Editing a minibinder against an RNA polymerase sigma subunit

The starting design was a helical minibinder of 64 residues, modelled with its second and third helices against RNA polymerase subunit sigma from Ornithinimicrobiaceae. Every structure and outcome here came from a computed prediction, not a laboratory measurement.

Target sequence: MLTADPAYGEFVAARGPRLRRAAYLLCGDVDLAEDLLQEALIALAEKWESVDNPDGFVRRVIYRKRVSWWRRTRREVAVERLPERGIPDGAEARARDDEVHAALRTLPPRQRAALVLRYFEDLTEAQTAQVMGVRPGTVKSLSHHAIARLREELGAQGLGAMQEKESLG

Starting binder sequence: SEEEYLRRERESAVREIEEFLKNNPNLSEADRLMLEDNLEYAKYGTLSQVLWARKFFEEIKARN

The predicted pose of the binder on its target:
Amino acid sequence: MLTADPAYGEFVAARGPRLRRAAYLLCGDVDLAEDLLQEALIALAEKWESVDNPDGFVRRVIYRKRVSWWRRTRREVAVERLPERGIPDGAEARARDDEVHAALRTLPPRQRAALVLRYFEDLTEAQTAQVMGVRPGTVKSLSHHAIARLREELGAQGLGAMQEKESLG
Amino acid sequence: SEEEYLRRERESAVREIEEFLKNNPNLSEADRLMLEDNLEYAKYGTLSQVLWARKFFEEIKARN
């Protein structure tokens, strides 16, 4: 009932799972991710007819609230609130992905966002800059430092594709 | 003690990052945003995160 336009419901049905995954990667906590996604979808519904790029709009709202939330609450999500049932998985495949997700949680929010949007969500530097409200060169710097930090946490094996993209940039 | 060591490391890191931000208003957008996030990491992080925040701060300081 957030808007009468059926295109909104179609968007949520088609894009919701991907946006939820993005929210989880940005937030590092299932409960926070669900809350911020819900808030972003409500905001989208209120402005549905004036929004050109609903997908980007939702990502931008989640990003802004994630950064603002961390600075206002002054705490990071505790490890024992790790996702248990919010993301579909095979148990054994998820054991390896848990290491990557744990490493992402070591990053400060803006470095994490640049990395997630660029390499997990496959946005360009320009698209990422629009989501984050910064210049493309800032995205490049944030991504570079995020990858360097993950390299320290995971070793070279977990970063192959990201290392190739960084060295070309 | 370990708790006293953490307290001293946290206070030192937070003070130094805050002073650097105040004394360098012309930092690039990237450096400023990274240090602002880094400061919050130093304020509320574990000992490991505080030490990481200091290392990262020193890297940014060295190039400015």

The binder's second helix ran from target Val134 and Thr138, across Pro108 to Arg110, to Trp70 and Arg74. Its third helix faced target His145, Arg149 and Glu152. Each trial edited the best binder so far, called the baseline, and was compared with it.

Trial 1 combined E29P and L33D. Binder Glu29 had touched target Val134 and hydrogen-bonded to Thr138 and the Arg135 backbone, while binder Leu33 lay against target Arg110. The pair was predicted to be strongly deleterious. No reliable binding arrangement emerged. Lost hydrogen bonds or lost nonpolar packing could have been responsible.

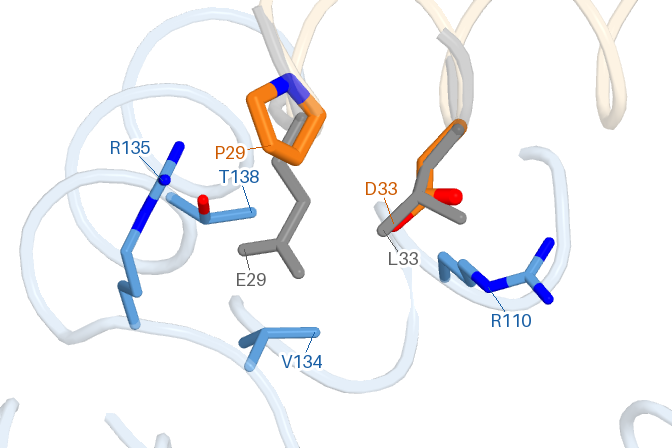
E29P and L33D overlaid on the earlier pose, with old side chains gray, new ones orange, and target Arg110, Val134, Arg135 and Thr138 blue. The close-ups each come from a single predicted structure, whose polar contacts are dashed; only those that persist from model to model count as bonds in the text.

Trial 2 made Y41Q in the second helix, where tyrosine had contacted target Trp70, Thr106 and Pro108 and hydrogen-bonded to the Thr106 backbone. The predicted effect was neutral, and the baseline stood. Glutamine kept that bond and the Pro108 contact but lost Trp70. Elsewhere, binder Trp52 gained packing while binder Asp37 and Arg63 lost hydrogen bonds, so the changes may have cancelled.

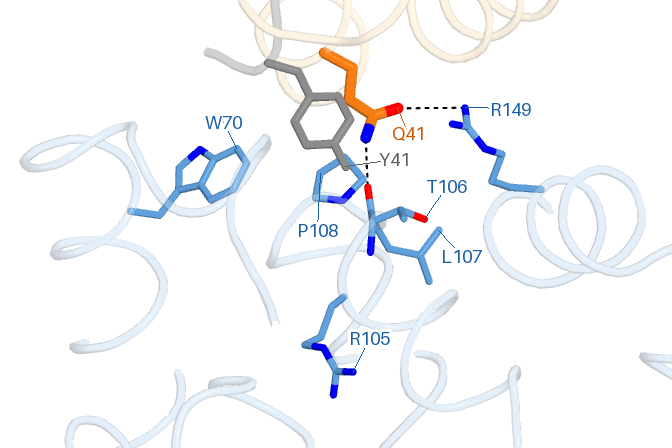
Y41Q beside target Trp70, Thr106 and Pro108.

Trial 3, E29W, replaced the glutamate bonded to target Thr138 and the Arg135 backbone. It was predicted to be highly deleterious, leaving the binder's placement uncertain. A bulky indole probably could not substitute for a carboxylate that accepted hydrogen bonds.

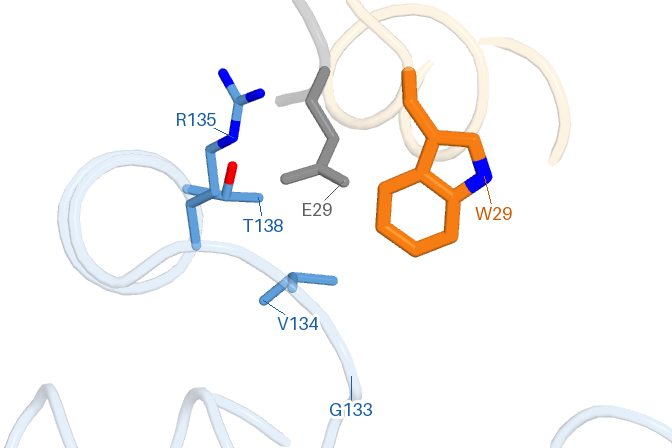
E29W near target Gly133, Val134, Arg135 and Thr138.

Trial 4 introduced D37N in the second helix. The aspartate had formed salt bridges with target Arg71 and Arg110, bonded to the Arg110 backbone and rested against Pro108 and Pro109. A strongly deleterious effect was predicted, with no dependable complex. Asparagine has nearly the same shape, which suggested that the charge mattered.

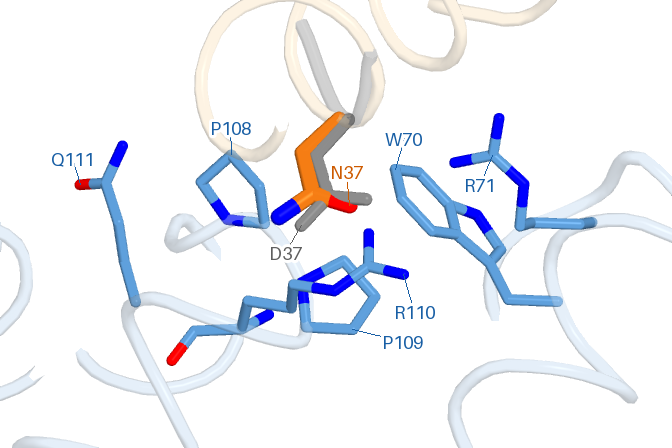
D37N overlaid on the earlier pose, near target Arg71, Pro109 and Arg110.

Trial 5 made W52Y in the third helix, where tryptophan had leaned on target Pro108 and Arg149. This edit was predicted to be beneficial and entered the baseline. Tyrosine kept the Arg149 contact. The smaller ring may have fitted more easily, though the contacts did not explain the gain.

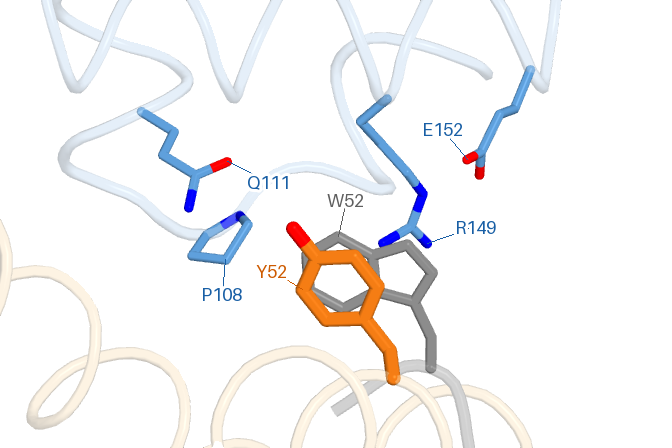
W52Y among target Pro108, Gln111, Arg149 and Glu152.

Trial 6, D37A, shortened the aspartate that still sat against target Pro108 and Pro109 and paired with Arg110. The prediction was severely deleterious. The binder could not be placed reliably, plausibly because a methyl group offers neither a salt bridge nor a hydrogen bond.

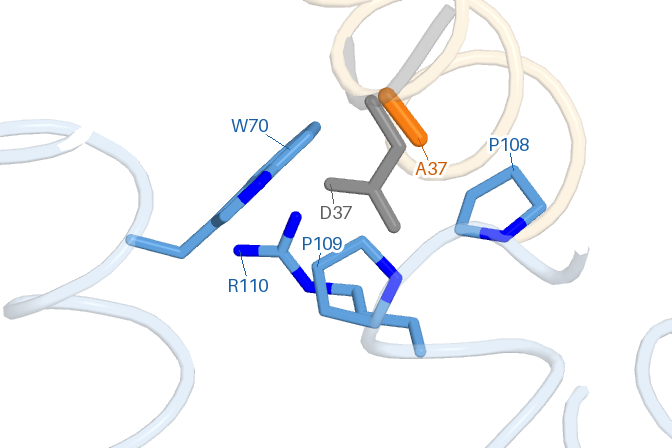
D37A overlaid on the earlier pose, beside target Pro108, Pro109 and Arg110.

In trial 7, D37M replaced the same partner of target Arg110. It too was predicted to be strongly deleterious, and no convincing arrangement appeared. Added nonpolar surface apparently did not compensate for the carboxylate.

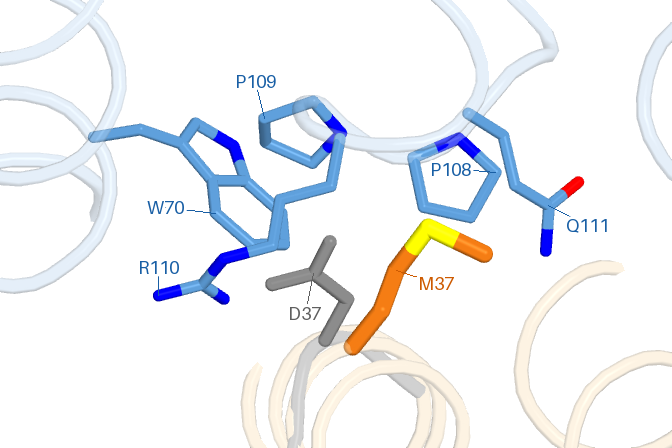
D37M overlaid on the earlier pose, near target Pro109, Arg110 and Gln111.

Trial 8 paired N38L with Y41F in the second helix. Binder Asn38 had only grazed target Pro108 and Gln111. Binder Tyr41 had touched target Trp70 and Pro108 and bonded to the Thr106 and Leu107 backbones. Predicted to be beneficial together, both edits were carried forward. Leucine merely brushed target Pro108, whereas phenylalanine nestled against Trp70, Thr106, Leu107 and Pro108. Binder Met34 also traded target Gln111 for Ser141. Nonpolar packing may have suited this patch, but neither edit could be credited alone.

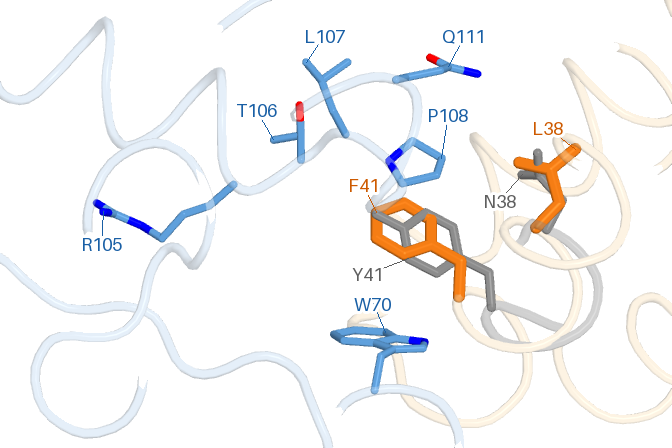
N38L and Y41F with target Trp70, Thr106, Leu107, Pro108 and Gln111.

Trial 9 made N26D in a binder loop with no lasting target contact. The edit was predicted to be neutral and was not kept. Aspartate also found no steady partner, which probably left its charge with little influence.

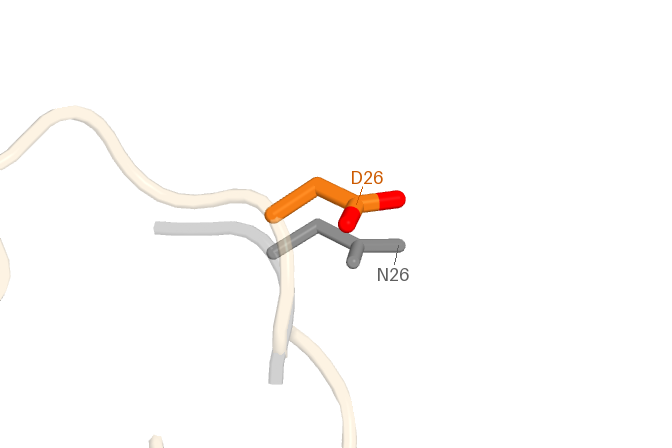
N26D, with no target residue close enough to draw.

Trial 10, K55H, changed a third-helix lysine that lightly touched target Glu152. It came out as deleterious in the prediction. Histidine made no persistent contact. Being shorter and mostly uncharged, it may have given up an attraction to that glutamate.

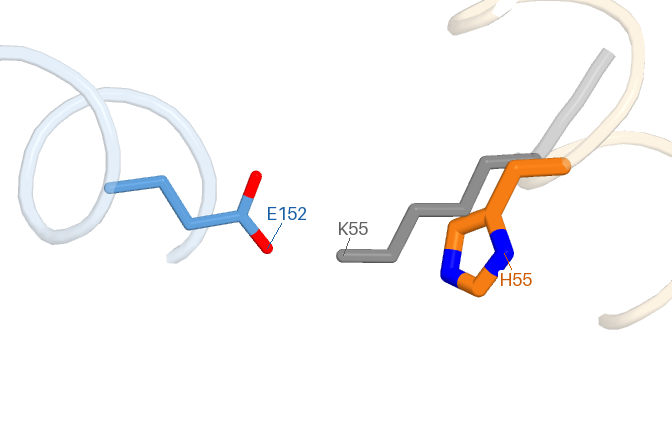
K55H near target Glu152.

Trial 11 combined E40R and F41Y. Binder Glu40 had lain against target Trp70, and binder Phe41 against target Trp70 and Thr106 through Pro108. The combination was predicted to be deleterious. Arginine bonded to the backbones of target Trp70, Arg71 and Thr73, and tyrosine regained its backbone bonds, but binder Asp37 lost target Pro109 and binder Met34 lost target Ser141. The added hydrogen bonds may have come at the cost of fit elsewhere, with neither edit's share isolated.

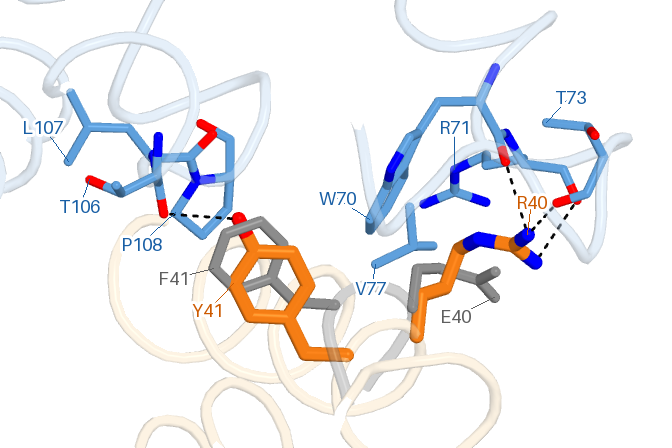
E40R and F41Y with target Trp70, Arg71, Thr73, Thr106 and Leu107.

Trial 12 joined Q49Y to K55H in the third helix. Binder Gln49 had bonded to the target Arg105 backbone, and binder Lys55 had skimmed target Glu152. The predicted outcome was strongly deleterious, without a trustworthy placement. Because K55H alone had cost less, Q49Y probably added harm, perhaps by removing the backbone bond.

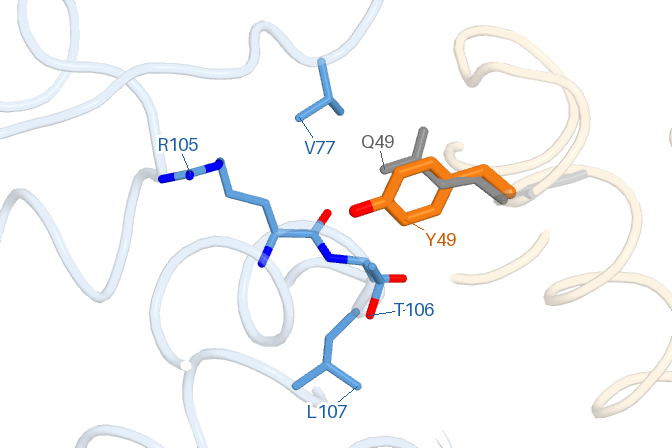
Q49Y overlaid on the earlier pose, near target Val77, Arg105, Thr106 and Leu107.

Trial 13 made D37W, replacing the aspartate held against target Pro108, Pro109 and Arg110. This was predicted to be highly deleterious, and the complex was left uncertain. As with asparagine, alanine and methionine, the missing carboxylate seemed the simplest explanation.

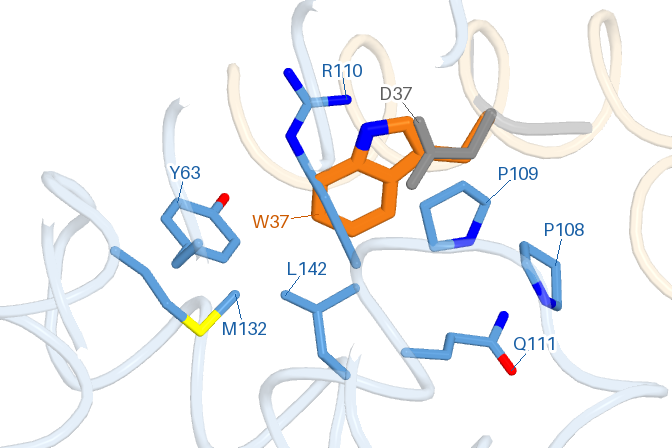
D37W overlaid on the earlier pose, among target Pro108, Pro109, Arg110 and Gln111.

Trial 14 paired E29D with F41S. Binder Glu29 had bonded to target Arg135 and Thr138, while binder Phe41 covered the patch around target Trp70 and Pro108. Together they were predicted to be severely deleterious. No reliable contacts could be read, and either the shorter acid or the missing ring might have been responsible.

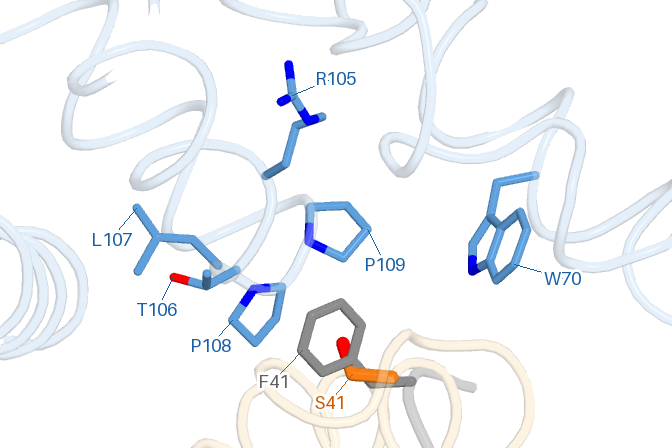
F41S beside target Trp70, Thr106, Leu107 and Pro108.

In trial 15, E29S and D37G replaced the acids bonded to target Thr138 and Arg110, respectively. The prediction was again strongly deleterious, with no settled arrangement. Both carboxylates were gone, and glycine may also have loosened the helix.

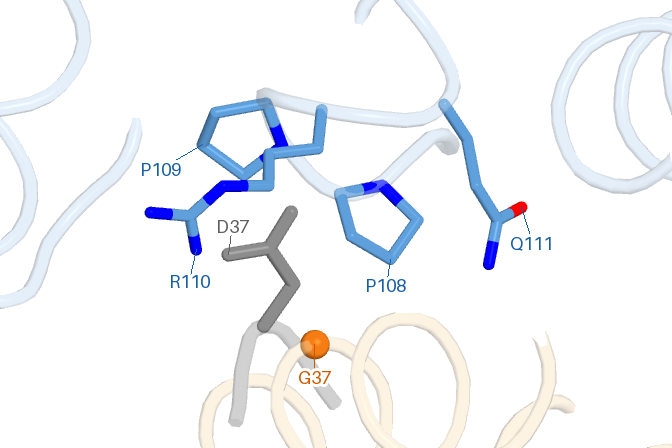
D37G near target Pro108, Pro109, Arg110 and Gln111.

Trial 16 made E29D alone, shortening the side chain that reached target Val134, Arg135 and Thr138. It was predicted to be strongly deleterious. Aspartate kept the charge but only brushed target Arg135 and Thr138, without the hydrogen bonds, so reach appeared essential. This edit could therefore account for trial 14, leaving the effect of F41S unknown.

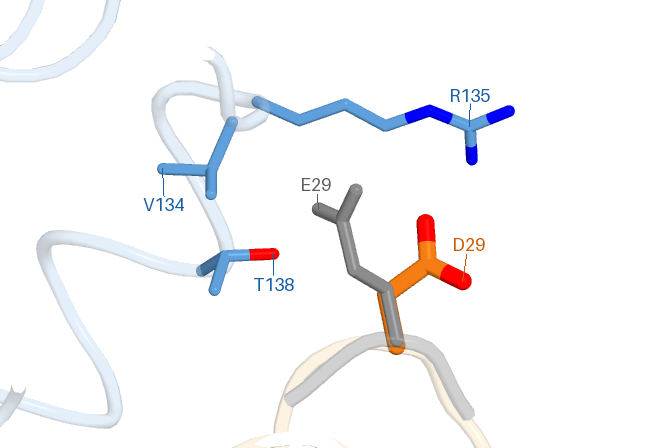
E29D beside target Val134, Arg135 and Thr138.

Trial 17, F56L, changed a third-helix ring that rested on target His145. A beneficial effect was predicted, and the edit joined the baseline. Leucine kept that contact, while binder Met34 lost target Ser141. The smaller side chain may have sat more comfortably, but the contacts gave no clear reason.

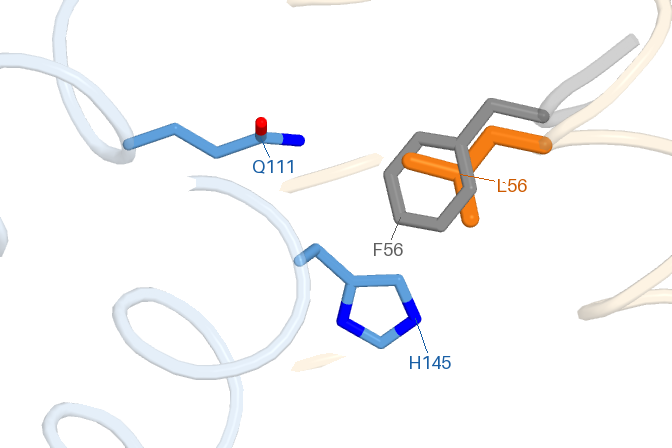
F56L near target Gln111 and His145.

Trial 18 combined M34I and R63L. Binder Met34 had lain against target Leu142 and His145, and binder Arg63 had just reached that histidine. The pair was predicted to be neutral and was not adopted. Isoleucine retained only target Leu142, leucine had no steady partner, and binder Glu29 gained packing against target Arg135. The lost His145 contacts were perhaps dispensable or offset.

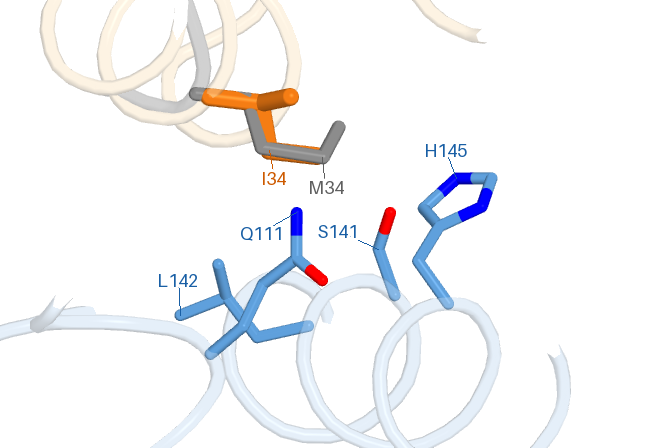
M34I among target Gln111, Ser141, Leu142 and His145.

The best design overall carried N38L, Y41F, W52Y and F56L. It was predicted to be far better than the start, and its interface was modelled with confidence.

Final binder sequence: SEEEYLRRERESAVREIEEFLKNNPNLSEADRLMLEDLLEFAKYGTLSQVLYARKLFEEIKARN

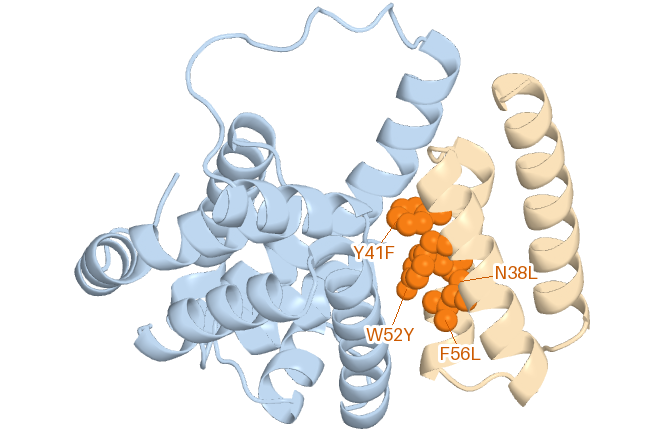
The whole final complex, with the target pale blue, the binder pale orange and side chains that differ from the start as orange spheres.

Above all, the predictions favored keeping two acids on the binder's second helix: Glu29, long enough to reach target Thr138 and the Arg135 backbone, and Asp37, paired with the side chain and backbone of target Arg110. Every variant that altered either fared far worse, even with the conservative E29D or D37N.

Around these anchors, the predictions favored binder Phe41 together with Leu38, presenting nonpolar surface near target Trp70 and Pro108. On the third helix they preferred Leu56 against target His145, and binder Tyr52, which in the final model touched target Pro108 and Arg149 and hydrogen-bonded to Gln111. They also supported keeping binder Lys55 opposite target Glu152 and, less directly, binder Gln49 at the target Arg105 backbone. Besides changes to the two acids, the edits to avoid were K55H, with or without Q49Y, and the pairing of E40R with F41Y.